The starting design is a 63-residue helical minibinder, modelled against a NUDIX domain-containing protein from Cytophagales.

Target: MLSVMSEKDPKINAQELYGNRIRVRACGVCIENDRVLMIGHRAILGENTFWSPPGGGVELGEMAEDALRREFLEETGLEIEVGKLLLMNEFVNLPLHGIELFFVVKRVGGELTLGHDPEMNLGEQLIQKIEWLSLDEIKSLNLSEKHQFWQKFGSFNEIIA

Starting binder: SREERRRLRFLGEIISILIEKLEELANGDEDADFSAVDLIEDDEDRQSVIGLINGLAAFKMSN

Predicted structure:
């Protein structure tokens, strides 16, 4: 009998946050009327909101664009067409190794509805609001409130061109 | 520079501690202690690290 050797729950492995794997996240930059769609999360540190484009983790066996369509629909209610890869951001501070893929996306269906489910993972439990933010509004946010890649662009034309 | 390398090593150590606390929080420890962030005296560095940790939390790092 070998049942004792097969009993594992990889979903509860404490090493999953910072273990020996590379984590990939796909995010969608959706720009309409000179504003980008952003998810506001309750900050873990501080009392401010943390803003990021919709997106989430790429699962083993899943294509990055499919993960993005899935997460975008879950978080915003929108169906999207995934366009060009805008940039890749890589972060290494062992035990964490992350790759973030930012795609330009276009709304093709659905109706904007904030996705919030208290039974979901930590990140989705933090979701509080969804808003269209102008680049000026994003630039005025503190570094604690946004992803640093927003500092690389002077206009949305640099993104959609 | 040697001073910049020492600063980056210090920040990396603090970030590693905070990532461990984020895992504790994600695993249900609502009392996870993030006070190590206060050891960062430079405001811009501290805000950047706060943004990193908040982003990792939003990255959906639970099981």
């Amino acid at each position: 009998m070998l049942s004792v050797m097969s009993e594992k729950d990889p979903k509860i492995n404490a090493q999953e946050l910072y273990g020996n794997r590379i984590r990939v996240r796909a995010c969608g930059v959706c720009i309409e009327n000179d504003r980008v769609l952003m998810i506001g999360h309750r900050a873990i540190l501080g009392e401010n909101t943390f803003w990021s484009p919709p997106g989430g983790g790429v699962e083993l066996g899943e294509m990055a664009e499919d993960a993005l369509r899935r997460e975008f629909l879950e978080e915003t209610g929108l169906e999207i067409e995934v366009g060009k890869l805008l940039l890749m951001n890589e972060f290494v501070n062992l035990p964490l190794h992350g790759i973030e893929l930012f795609f330009v996306v276009k709304r093709v269906g659905g109706e904007l509805t904030l996705g919030h489910d208290p039974e979901m993972n930590l990140g989705e439990q933090l979701i509080q609001k969804i808003e269209w933010l102008s680049l000026d509004e994003i630039k005025s946010l503190n570094l604690s409130e946004k992803h640093q890649f927003w500092q690389k662009f002077g206009s949305f034309n640099e993104i959609i061109a | 520079s040697r001073e910049e390398r020492r600063r980056l090593r210090f920040l990396g150590e603090i970030i590693s501690i905070l990532i461990e606390k984020l895992e504790e929080l994600a695993n249900g420890d609502e009392d996870a202690d993030f006070s190590a962030v206060d050891l960062i005296e430079d405001d811009e560095d501290r805000q950047s690290v706060i943004g990193l940790i908040n982003g990792l939390a939003a990255f959906k790092m639970s099981n």

Helix 3 of the binder makes most of the contacts, running from the target's I44, L45 and S144 across strands bearing F50, R25 and F91. Helix 1 lies against the target's Y18, N93 and L96.

All structures and binding outcomes here are computed predictions, and none comes from an assay. Each mutant is built on and compared with the baseline, the best design up to that point.

## Mutant 1

What does L52H/S62T do to binding?

Result: Predicted binding is enhanced, and this becomes the baseline.

On helix 3, histidine keeps leucine's contact with the target's F91 and adds a hydrogen bond to its N93. T62 makes a backbone hydrogen bond to the target's Y18, where serine had no steady partner. Either could account for the gain.

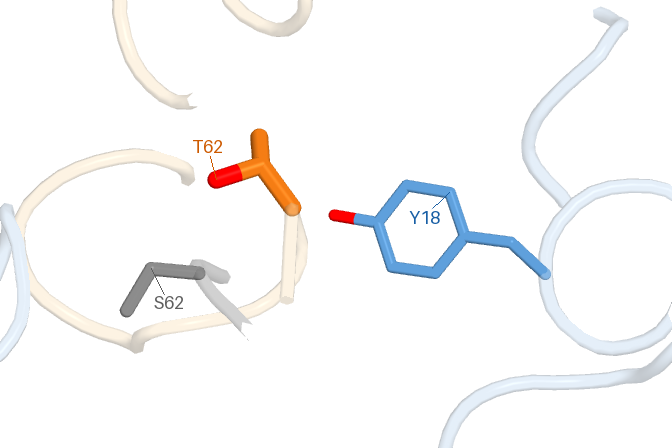
S62T beside the target's Y18, with the old side chain gray, the new one orange and target residues blue. These views use one predicted model apiece and draw its polar contacts as dashes; the discussion ignores those that don't recur across predictions.

## Mutant 2

Is binding preserved in L56A/F59L?

Result: No, it is predicted to fall.

Both helix 3 side chains shrink, and the binder shifts. Position 56 keeps the target's F91 but loses L96. Position 59 stays by the target's R25 but trades F50, S52, E100 and H147 for R23, F91, L96 and G98.

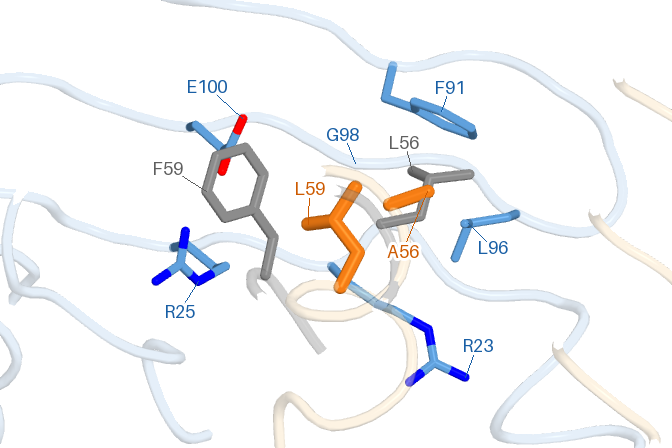
L56A/F59L with the target's R25, F91 and L96.

## Mutant 3

Where does G55Y/A58Y stand?

Result: Behind the baseline in predicted binding.

The tyrosines add hydrogen bonds, Y55 to the target's E100 and Y58 to its R25 and S52. But the binder moves, and helix 1 loses contacts with the target's N93, L94 and L96. Making room for both rings may cost more than they gain.

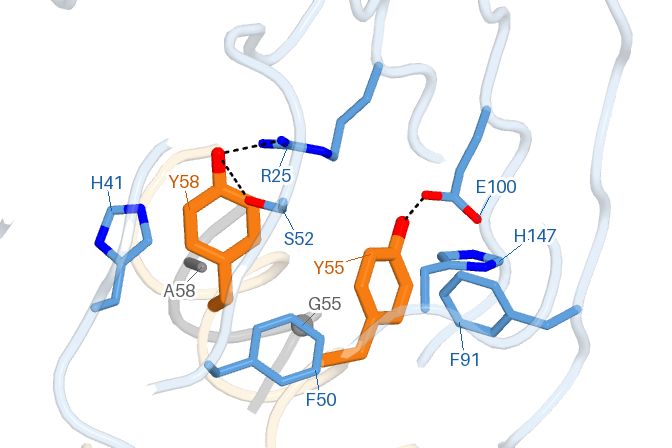
G55Y/A58Y among the target's R25, S52 and E100.

## Mutant 4

Which way does I53Q/L56H move binding?

Result: Sharply downward, by prediction.

In the baseline, I53 rests on the target's L45, and L56 on its F91 and L96. With both made polar, the binder cannot be placed reliably, plausibly because these greasy surfaces offer little hydrogen bonding.

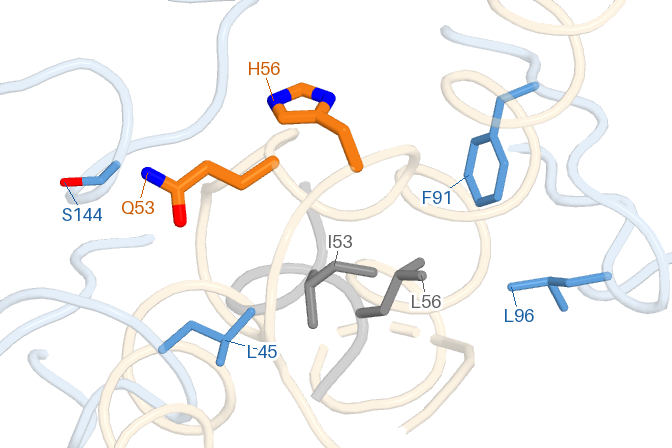
I53Q/L56H laid onto the earlier pose, near the target's L45, F91 and L96.

## Mutant 5

Is binding diminished in F34Y/A57S?

Result: Yes, it is predicted to weaken.

The binder's loop residue F34 and helix 3 residue A57 both touch the target's I44. After each gains a hydroxyl, the binder shifts: Y34 keeps only the target's L45, and S57 just grazes I44. The binder's L25 loses I44 too.

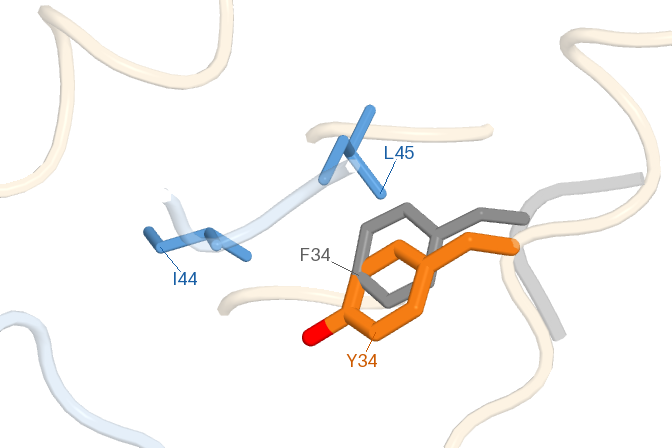
F34Y beside the target's I44 and L45.

## Mutant 6

How does N27Q/F59L affect binding?

Result: Predicted binding is about unaltered, and the baseline stays.

Position 27 on helix 1 has no steady partner either way. L59 swaps the ring's broad contacts for a backbone hydrogen bond to the target's R25. The contacts don't explain why this costs so little, but it suggests L56A contributed to mutant 2's decline.

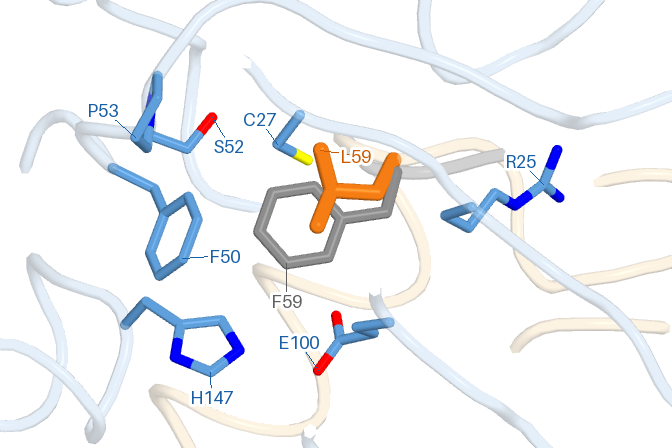
F59L near the target's R25, F50 and E100.

## Mutant 7

Does F34Y/I50M preserve binding?

Result: Essentially yes, by prediction, so the baseline stands.

Flexible M50 takes over isoleucine's contacts with the target's L45 and S144. This time Y34 holds both I44 and L45 of the target, which makes A57S the likelier culprit in mutant 5.

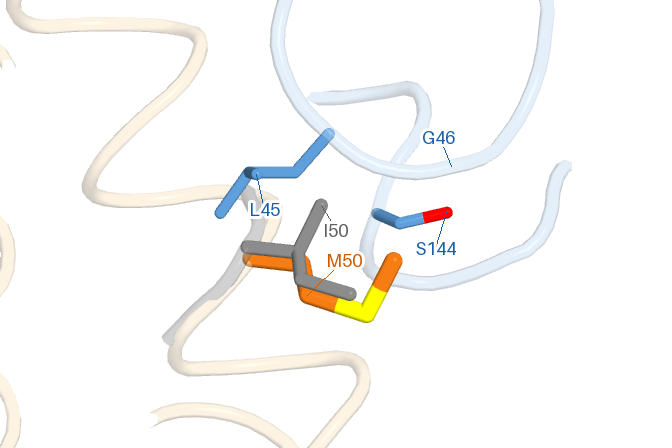
I50M beside the target's L45 and S144.

## Mutant 8

How does N27D/A58P compare with the baseline?

Result: It trails in predicted binding.

Position 27 still has no lasting contact. Position 58 leaves the target's H41 and F50 for R25 as the binder shifts. Proline lacks a backbone NH, so it may distort helix 3.

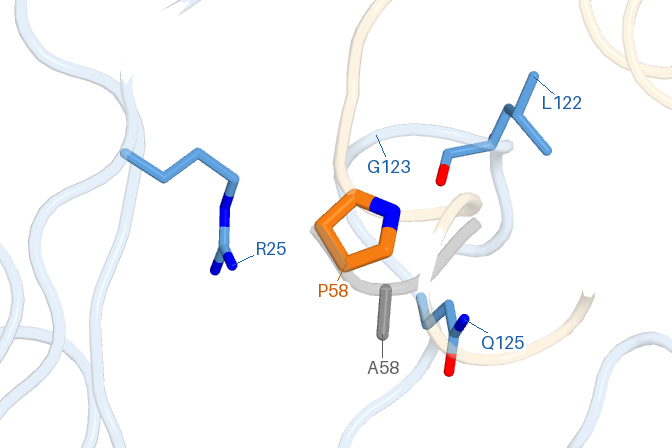
A58P near the target's R25, L122 and G123.

## Mutant 9

In which direction does A58P/M61F take binding?

Result: Predicted binding deteriorates greatly.

The baseline's M61 lies against the target's R23, R25, F91 and G98. The mutant docks differently, and neither new residue keeps a steady contact. Proline is again suspect, though the rigid F61 may share the blame.

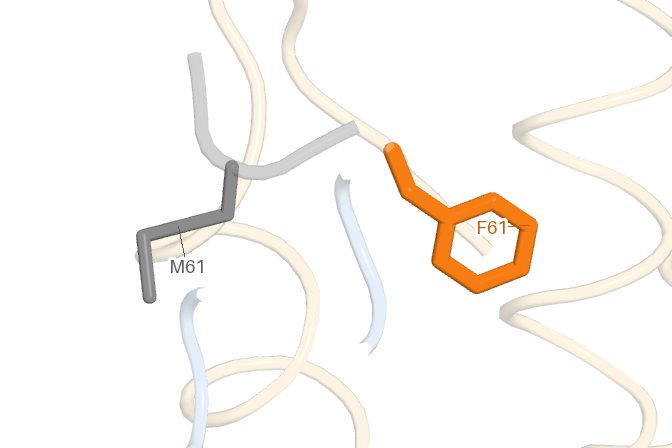
M61F, with the old binder laid onto the new pose.

## Mutant 10

Does K60W/T62W diminish binding?

Result: Yes, weaker binding is predicted.

Position 60 gives up a salt bridge to the target's E124 for contact with P95 and L96. Position 62 leaves the target's Y18 for H41, R42, I44 and L126. The bulky rings find surfaces, but the binder moves and helix 1 loses contacts.

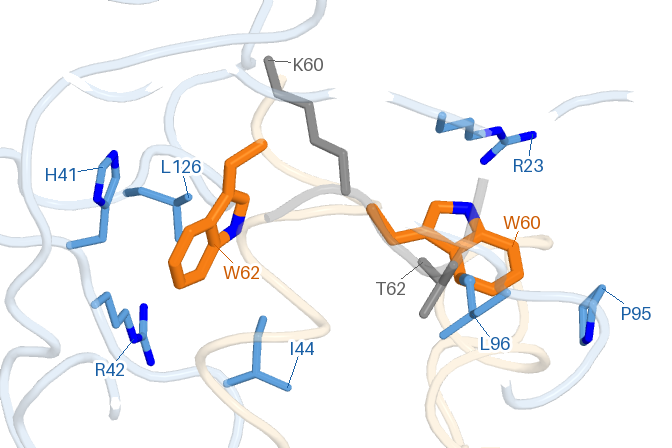
K60W/T62W with the target's H41, I44, P95 and L96.

## Mutant 11

What is the effect of A58V/K60Y?

Result: Binding is predicted to improve, giving a new baseline.

Valine keeps alanine's partners, the target's H41 and F50, with more nonpolar surface. The binder shifts, and position 60 again loses its salt bridge. Tyrosine, however, settles among the target's Y18, R23, F91 and L96 and hydrogen-bonds to the H97 backbone. A ring with a polar tip seems to suit this site, though neither change is tested alone.

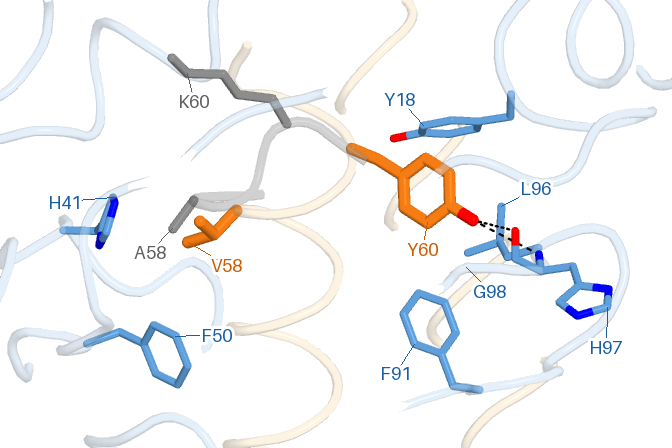
A58V/K60Y with the target's H41, F50, F91 and H97.

## Mutant 12

Is binding maintained in I53L/F59W?

Result: No, a large drop is predicted.

L53 still touches the target's L45. W59 keeps the current F59 partners, the target's R23, R25, F91, G98 and E100, and adds V24. Yet helix 1 loses the target's Y18, N93 and L96, perhaps because the larger ring props the binder away.

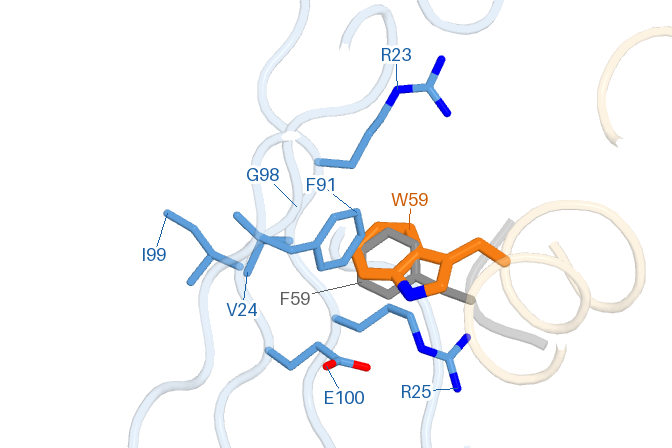
F59W among the target's R23, R25, F91 and E100.

## Mutant 13

Where does I15L/N54L land?

Result: Behind the baseline, by prediction.

On helix 1, L15 only brushes the target's N93, which isoleucine touched steadily. L54 still fits against the target's A43 and F50 but cannot make asparagine's hydrogen bonds to the backbone of I44, L45 and S144. That loss is the likelier cause.

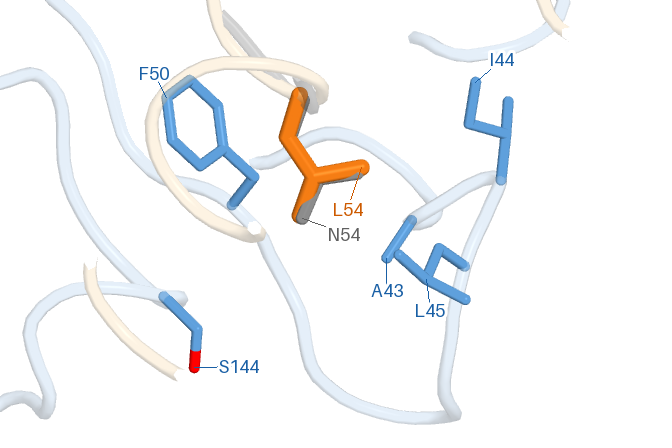
N54L beside the target's I44, L45 and S144.

## Mutant 14

Which way does binding go with L25M/L56I?

Result: No clear change is predicted, and the baseline remains.

M25 on helix 1 retains the target's I44, while I56 keeps its F91 and lets go of L96. Both changes conserve hydrophobic bulk, which may be enough here.

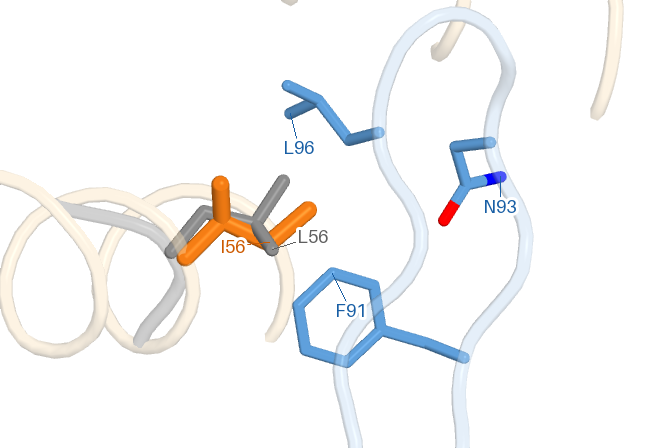
L56I near the target's F91, N93 and L96.

## Mutant 15

Is binding reduced in E44A/V58I?

Result: Yes, in the prediction.

Binder position 44 hardly reaches the target's L143 either way. I58 keeps the target's H41 and F50, but the binder's Y60 loses both R23 and its hydrogen bond to H97. Even one extra carbon at 58 may unsettle its neighbors.

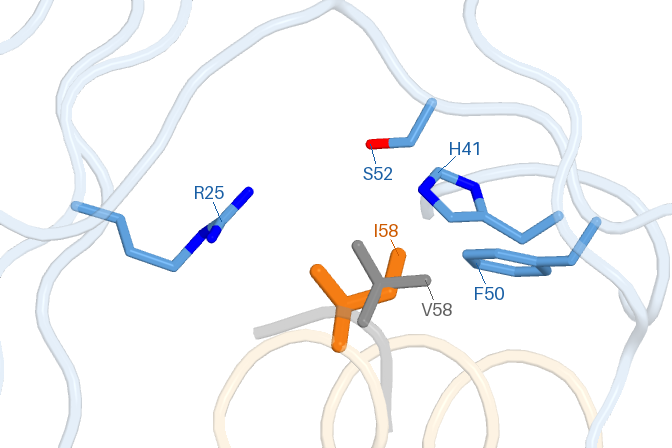
V58I beside the target's H41 and F50.

## Mutant 16

What happens to binding in Q47L/V58Y?

Result: It is predicted to be much weaker.

L47 keeps a backbone hydrogen bond with the target's S144 and reaches N142, but loses glutamine's additional bond to S144. Y58 bonds to the target's R25 yet leaves F50, as in mutant 3. Lost polarity and excess bulk may both matter.

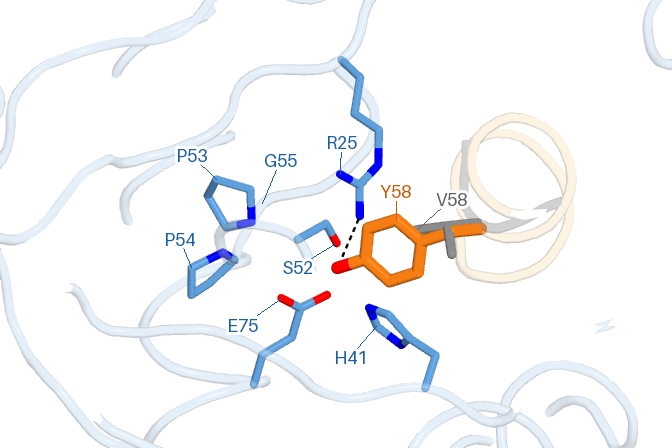
V58Y near the target's R25, H41 and S52.

## Mutant 17

Does binding hold up in E23L/M61L?

Result: Yes, and it is predicted to improve, so both changes are kept.

On helix 1, position 23 moves from the target's Y18 to the nonpolar A14 and P95. Position 61 loses a backbone hydrogen bond with the target's G123, but keeps L122 and adds Y18 and L126. Better hydrophobic contact at either site could explain the gain.

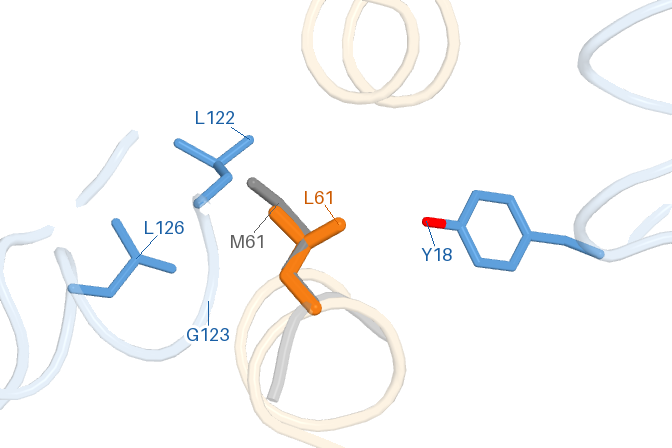
M61L among the target's Y18, L122 and L126.

## What this target wants

The best design carries E23L/L52H/A58V/K60Y/M61L/S62T. It is predicted to bind far better than the start, with a confidently modelled interface.

Final binder: SREERRRLRFLGEIISILIEKLLELANGDEDADFSAVDLIEDDEDRQSVIGHINGLAVFYLTN

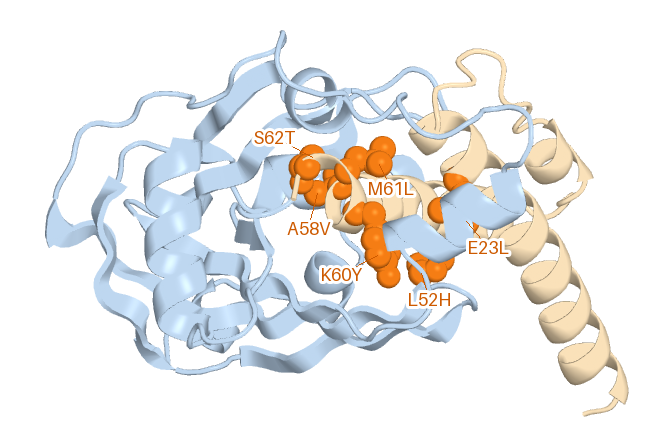
The final complex, with the target pale blue, the binder pale orange and changed side chains as orange spheres.

The predictions favor an interface carried by helix 3, with hydrophobic side chains at binder positions 25, 34, 50, 53 and 57 around the target's I44 and L45, and at 56 against its F91. Leucines at 23 and 61 extend the nonpolar contact.

They favor polar groups with specific partners on the target: Q47 with S144, H52 with N93, N54 with the backbone of I44, L45 and S144, and T62, in the final model, with R25. Near the end of helix 3, the preferred set is a compact valine at 58, phenylalanine at 59 and tyrosine at 60.

Since changes come in pairs, individual blame is inferred. Still, the predictions argue against proline or anything larger than valine at 58, tryptophan at 59, 60 or 62, polar residues at 53, 56 or 57, and leucine in place of Q47 or N54.